User: The target is UDP-N-acetylglucosamine transferase subunit ALG13, from leotiomyceta.

Target sequence: MSQNGQERKKVCFVTIGATATFDELVRACTQPDFLRALSQEGYTDLLVQYGKNRKLWKEVIADKESLDQHGVDISGFSFRENGLAAQMQLAKGHPTDGSKEGVIVSHAGSGSILDALRLNVPLIVVPNPSLLDNHQQELAEVLEQQGYVIHGKLDNLALCIPQAEELRKRQRSWPPINSGPHRRAPGLQGVMDEEMGFLD

Starting minibinder: HDDDDEDNREMKAALRAFLEDFAEAARNFPDLRDVFRELARIFRDFPDDPHKAAIYIIIALLRQLQRYGGPVPDEMWRFARELLEILQ

Modelled complex:
Amino acid sequence: MSQNGQERKKVCFVTIGATATFDELVRACTQPDFLRALSQEGYTDLLVQYGKNRKLWKEVIADKESLDQHGVDISGFSFRENGLAAQMQLAKGHPTDGSKEGVIVSHAGSGSILDALRLNVPLIVVPNPSLLDNHQQELAEVLEQQGYVIHGKLDNLALCIPQAEELRKRQRSWPPINSGPHRRAPGLQGVMDEEMGFLD
Amino acid sequence: HDDDDEDNREMKAALRAFLEDFAEAARNFPDLRDVFRELARIFRDFPDDPHKAAIYIIIALLRQLQRYGGPVPDEMWRFARELLEILQ
């Protein structure tokens, strides 16, 4: 039962998604203030899916000595052919290897949002301004208001890291899974027919 | 204007198609009747604002899936993804 002498991995996984560039997020998550926020909360690794813009990635990590001063190991990749489940799991951590639960930072893509919520790992959602209409921002705001995510902003991304630690505490205190709705009354087909008829 | 009305009709149609697909899938998961009823009610409650309807349907679905009284089928998480894609 060791409280010291071993450094356990705690991973921040940043994804910009598969279909569009999000250079602003790649830049924001490699800024000194963000790296310092990660280090202060015990993160050991920053893993970035940077998409197609490899030139930008080389630029943002070019000063490795300066980046290494924060004590956070930075790595990245363009895309994964088989999806992001392994990277999401790295951010979730594993009790058996001693890794700690980390955080996911994601564009507002539906797949990333659901994968993080399903894994019950803290999620910071950063809508992509080059793709945005008001709906992605409104969704992020409502999800945050309901306590599911942190709505991240590019100019204040570092502030989201301590907020993610508070979200982690809330996620651990959520009601037990067996609190779901109860089935009752008339058959399901009758209810479906009634409700669908109204939708016209 | 006409473009705004067309966008609203398209969103409304997408939500209706989602609800129809959800209803069909829920036949395989009998504990989801009240979930479907709640989603359909939300759709009715916002007849002139389908984007707001979509957002509240997402929230209601997520709440019910997290509080589901047993293992949530992978298919229901897939439907949650499809609903979020309507807003993307």

Expert: The structures and binding effects here are a prediction model's presumably reasonable guesses, not measurements.

User: Binder R81, in helix 4, rests against target L114 and forms a salt bridge with D115. Does R81E weaken or strengthen the association?

Expert: It is predicted to weaken it, so the parent sequence stays. The mutant has no reliable docked position. In this arrangement, glutamate probably trades attraction to target D115 for repulsion.

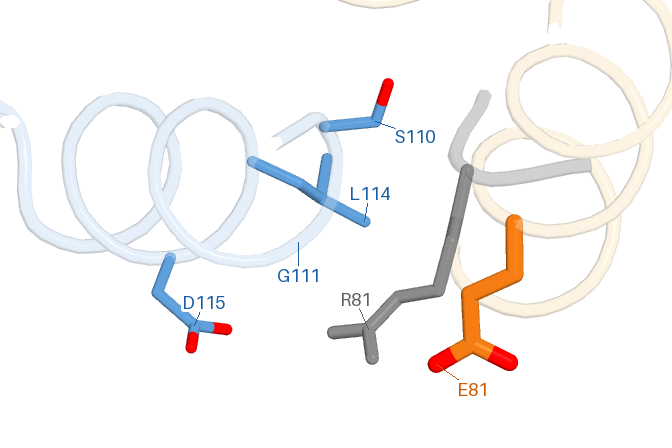
R81E near target L114 and D115, with the old side chain gray, the new one orange and target residues blue. Throughout, dashed lines are the polar contacts of just the one model drawn; a bond that most other predictions lack is treated as absent in the text.

User: In helix 3, binder R67 makes a backbone-to-backbone hydrogen bond with target G180, and Y68 grazes target I177, N178 and G180. Is the R67A/Y68L mutant a stronger binder than the parent sequence?

Expert: No, it is modelled as weaker, and its placement becomes uncertain. Smaller, nonpolar side chains may suit this target loop poorly, but either change could be responsible.

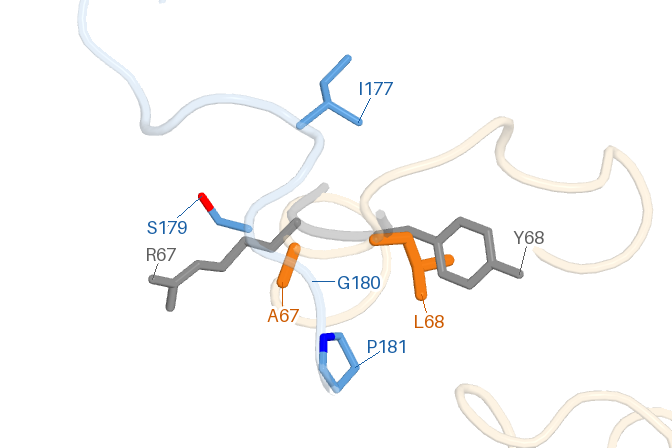
R67A and Y68L, laid onto the earlier pose, near target I177, S179, G180 and P181.

User: With that same backbone bond to target G180 in play, is R67Q alone tighter or looser?

Expert: Neither; predicted affinity roughly matches, and the parent sequence stays. Q67 has no lasting target contact, so the bond seems dispensable here.

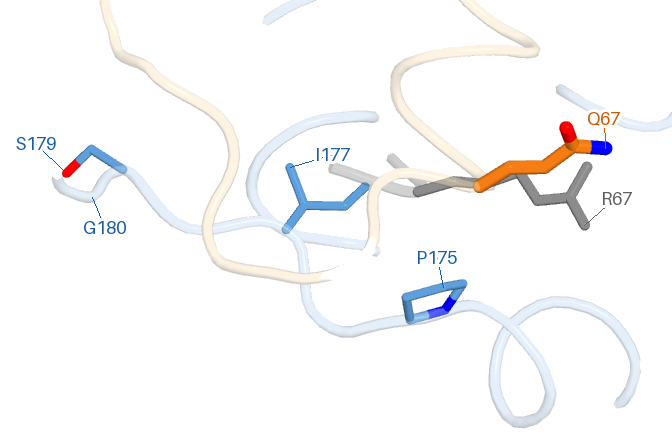
R67Q near target P175, I177, S179 and G180.

User: Y68L with R81N replaces the binder residues that brush the target's I177 loop and pair with its D115. Would swapping to this mutant improve our hit?

Expert: No, it is a predicted setback, with no dependable binding mode. Asparagine cannot form the salt bridge, but Y68L appears in both weaker double mutants, so the cause is unresolved.

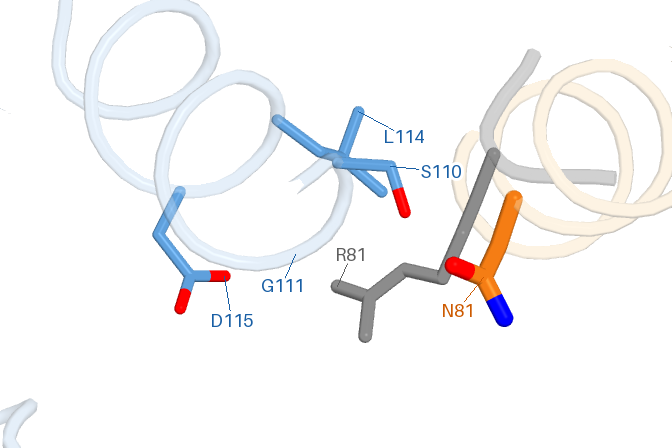
R81N near target S110, G111, L114 and D115.

User: Binder R16, in helix 1, touches target L199 and hydrogen-bonds to its backbone. I58, in helix 3, only skims target L139. Does R16H with I58G compromise binding?

Expert: Yes, severely in the prediction, which finds no clear way to dock it. Histidine has less reach, and glycine may destabilize the helix and leave a cavity, though neither change is isolated.

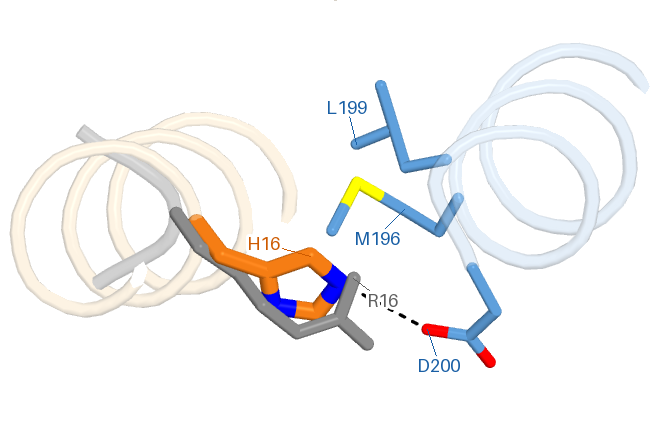
R16H near target M196, L199 and D200.

User: In helix 4, binder A80 sits against target L114, and L84 against target S110, L114 and L139. Does A80S with L84H help or hurt?

Expert: It hurts the computed binding badly, leaving the placement unsettled. Both changes put polar groups against target leucines, which probably spoils a hydrophobic patch.

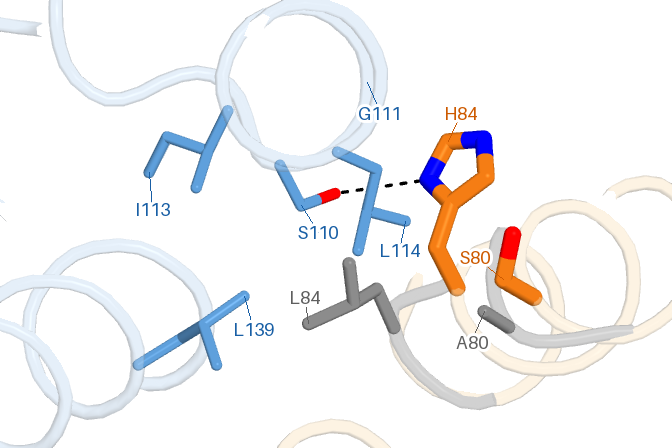
L84H and A80S near target S110, I113, L114 and L139.

User: In helix 3, binder R63 hydrogen-bonds to target Q146, while Q66 lies against target Y148 and hydrogen-bonds to it. Does R63N with Q66R weaken or strengthen the association?

Expert: It greatly strengthens the predicted association, and this mutant becomes the parent sequence. Binder N63 hydrogen-bonds to target Y148, as does the backbone of binder L62, and R66 lies against target Y148 and W174. Arginine's flat, charged tip suits aromatic rings, and the shorter asparagine may let the helix settle closer. The credit belongs to the pair.

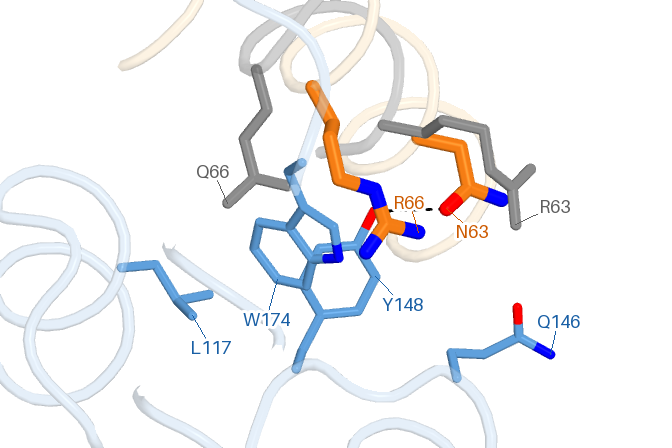
Q66R and R63N near target L117, Q146, Y148 and W174.

User: Binder G70, in the loop after helix 3, has no consistent target contact. Is G70L a stronger binder than the parent sequence?

Expert: Yes, it is predicted to be stronger and is carried forward. L70 leans on target R183, plausibly using the arginine's nonpolar stem. Binder D31 and Q64 gain hydrogen bonds to target H182 and R183 respectively, and binder R66 reaches target L117. Replacing glycine may also steady the loop.

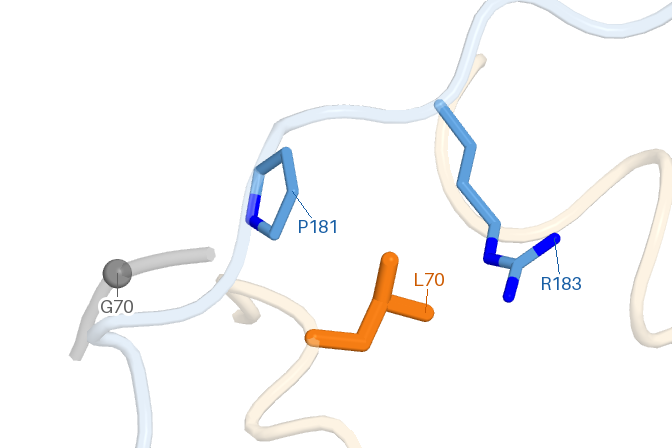
G70L, with the old binder laid onto the new pose, near target P181 and R183.

User: Binder L65, in helix 3, just brushes target I177. Is L65I tighter or looser?

Expert: Looser in the prediction, so leucine stays. I65 still brushes target I177, but binder R66 loses target L117, and binder Y68 loses its packing and hydrogen bond with target P181. Isoleucine branches close to the backbone and may nudge these neighbours out of place.

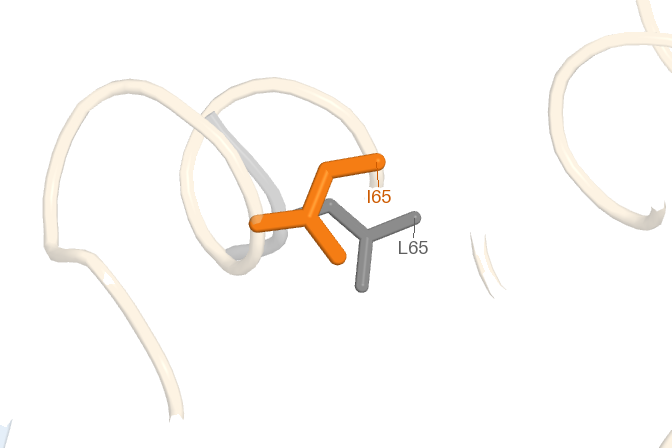
L65I, with no target residue close enough to draw.

User: Binder L19, in helix 1, makes no persistent target contact in the parent sequence. Would swapping to L19W improve our hit?

Expert: No, it is a large predicted setback. W19 meets target M196, binder A23 meets target M192, and binder R16 and K52 form salt bridges with target D200 and E138. Yet binder R66 again loses target L117, and Y68 loses target P181. The bulky ring may shift the binder away from contacts that matter more.

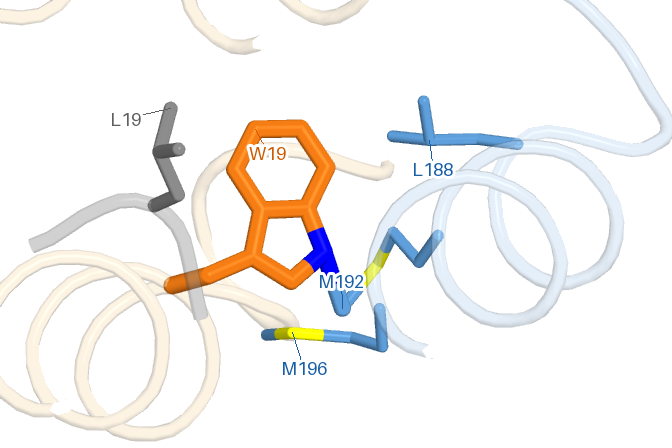
L19W, with the old binder laid onto the new pose, near target L188, M192 and M196.

User: Binder H51, in helix 3, touches and hydrogen-bonds to target H135 and E138. R81 now only rests on target L114. Does H51F with R81E compromise binding?

Expert: No, its modelled binding about matches the parent sequence, which stays. F51 keeps the packing on target H135 and E81 that on target L114, while binder Y68 loses its hydrogen bond to target P181. Glutamate may be tolerated now because this parent sequence has no salt bridge to target D115 to lose.

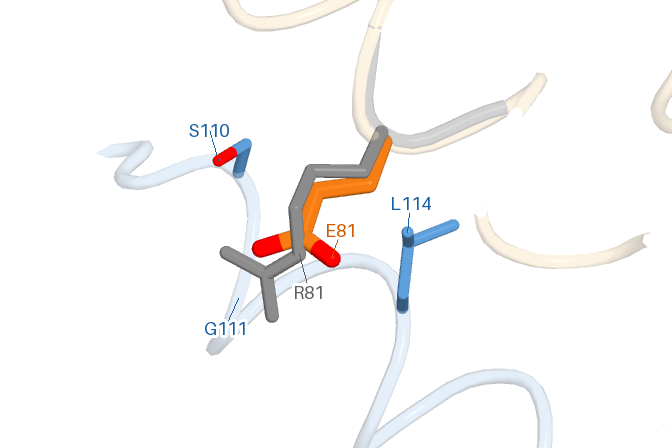
R81E near target S110, G111 and L114.

User: Binder R37, in helix 2, grazes target V191, and the terminal Q88 hydrogen-bonds to the backbone of target A108. Does R37T with Q88N help or hurt?

Expert: Neither, by prediction, so it is not adopted. T37 skims target E195, N88 hydrogen-bonds to target Q136, and binder E85 gains a bond to target S110. These look like roughly even exchanges.

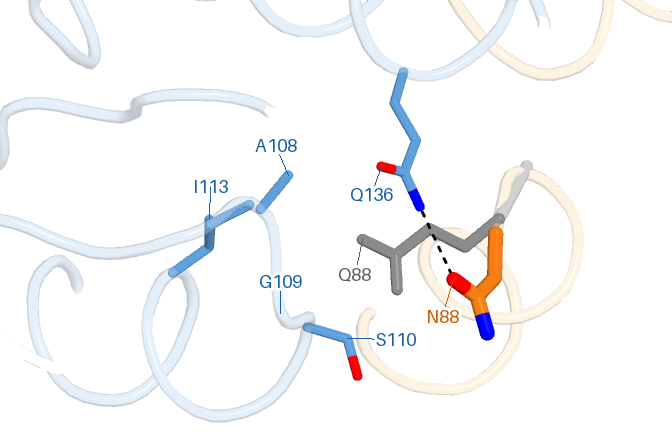
Q88N near target A108, S110 and Q136.

User: Binder R16 now has no stable target contact, and R44, in helix 2, lies against target F198. Does R16Y with R44M weaken or strengthen the association?

Expert: It is expected to do neither, and the parent sequence stands. Y16 touches target L199 and M44 keeps target F198. Methionine plausibly substitutes for arginine's nonpolar stem.

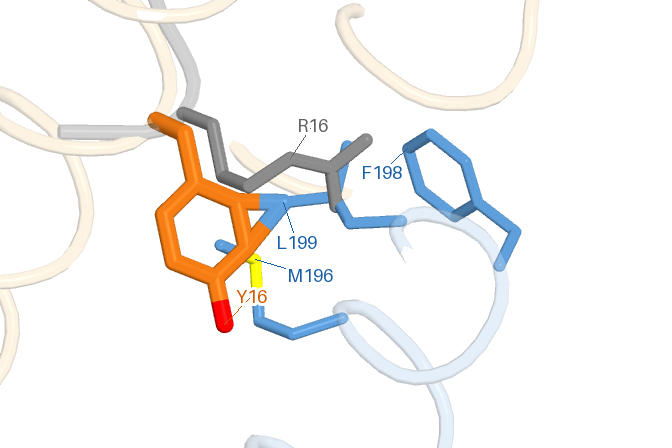
R16Y near target M196, F198 and L199.

User: Is H51F alone, at the binder position bonded to target H135 and E138, stronger than the parent sequence?

Expert: No, it is computed as about equivalent and is not kept. F51 touches target H135 without either hydrogen bond, and binder Y68 loses its bond to target P181 and its packing on R183. A ring seems sufficient at 51. The similar result with R81E added suggests that change is also neutral in this background.

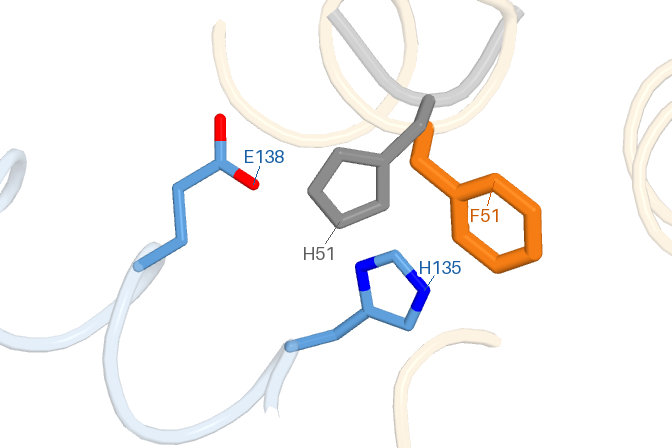
H51F near target H135 and E138.

User: Binder R67 now hydrogen-bonds to the backbone of target Q146 and lies against Y148 and W174, while binder L70 leans on target R183. Is R67L with L70Q tighter or looser?

Expert: Far looser in the prediction, so both residues stay. L67 has no sustained contact, Q70 only grazes target I177 and N178, and binder D31 loses target H182 and R183. Binder R16 and R81 gain salt bridges to target D200 and D115, and Q88 touches target S110, apparently without compensating. The grip on the target's aromatics and loop probably matters more, though the two changes cannot be separated.

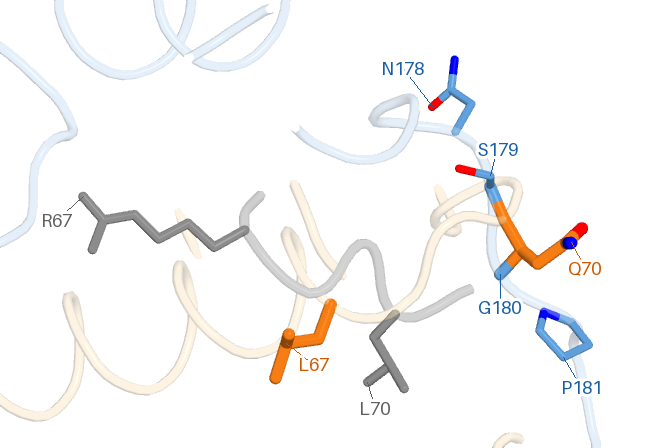
R67L and L70Q, with the old binder laid onto the new pose, near target N178, S179, G180 and P181.

User: Binder R78, in helix 4, has no regular target contact. Would swapping to R78D improve our hit?

Expert: No, it is a lateral move in the prediction and is not kept. D78 also stays clear of the target, which likely explains why reversing the charge matters little. Binder R27 picks up a contact with target M192.

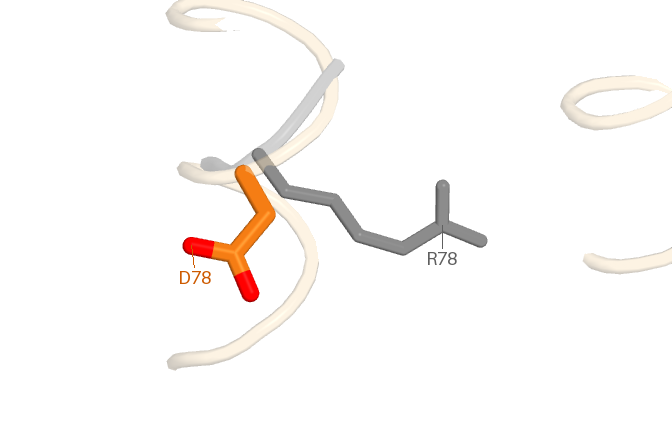
R78D, with no target residue near enough to show.

User: Which design is best overall, and what does this target want?

Expert: The best carries R63N, Q66R and G70L. It is predicted to bind far better than the start, with a confidently modelled interface.

Final sequence: HDDDDEDNREMKAALRAFLEDFAEAARNFPDLRDVFRELARIFRDFPDDPHKAAIYIIIALLNQLRRYGLPVPDEMWRFARELLEILQ

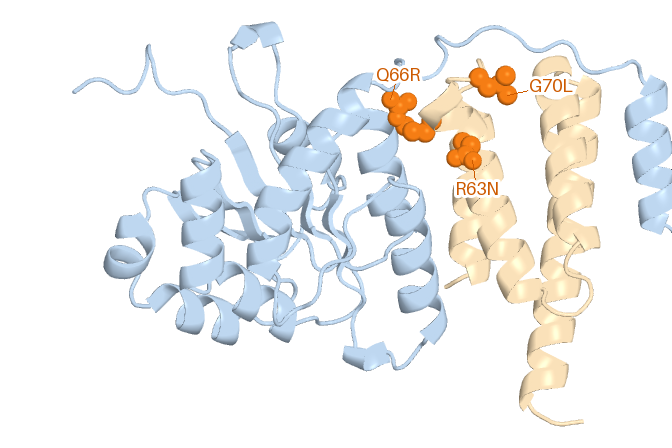
The final complex, with the target pale blue, the binder pale orange and side chains that differ from the start as orange spheres.

The predictions favor a binder that engages target Y148, W174 and the loop from P175 to R183. That means a short hydrogen-bonding side chain at binder 63 together with arginine at 66, and leucine at 70 against target R183. Binder R67 also covers the aromatics, while D31, Q64 and Y68 hydrogen-bond to the loop.

The modelled interface also rests on hydrophobic packing. Binder I55, I59 and L62 cover target V142, L143 and L117, and binder W77, A80, L84 and L87 cover target L114 and L139. Binder D74 pairs with target R118, though it is never varied. Binder positions 16, 37, 44, 51, 78, 81 and 88 tolerate the changes tried in the final background.

The predictions argue against polar residues at binder 80 and 84 together, isoleucine at 65, tryptophan at 19, and the pairs R16H/I58G and R67L/L70Q. Extra salt bridges elsewhere do not appear to repay a looser hold on the target's aromatics and loop.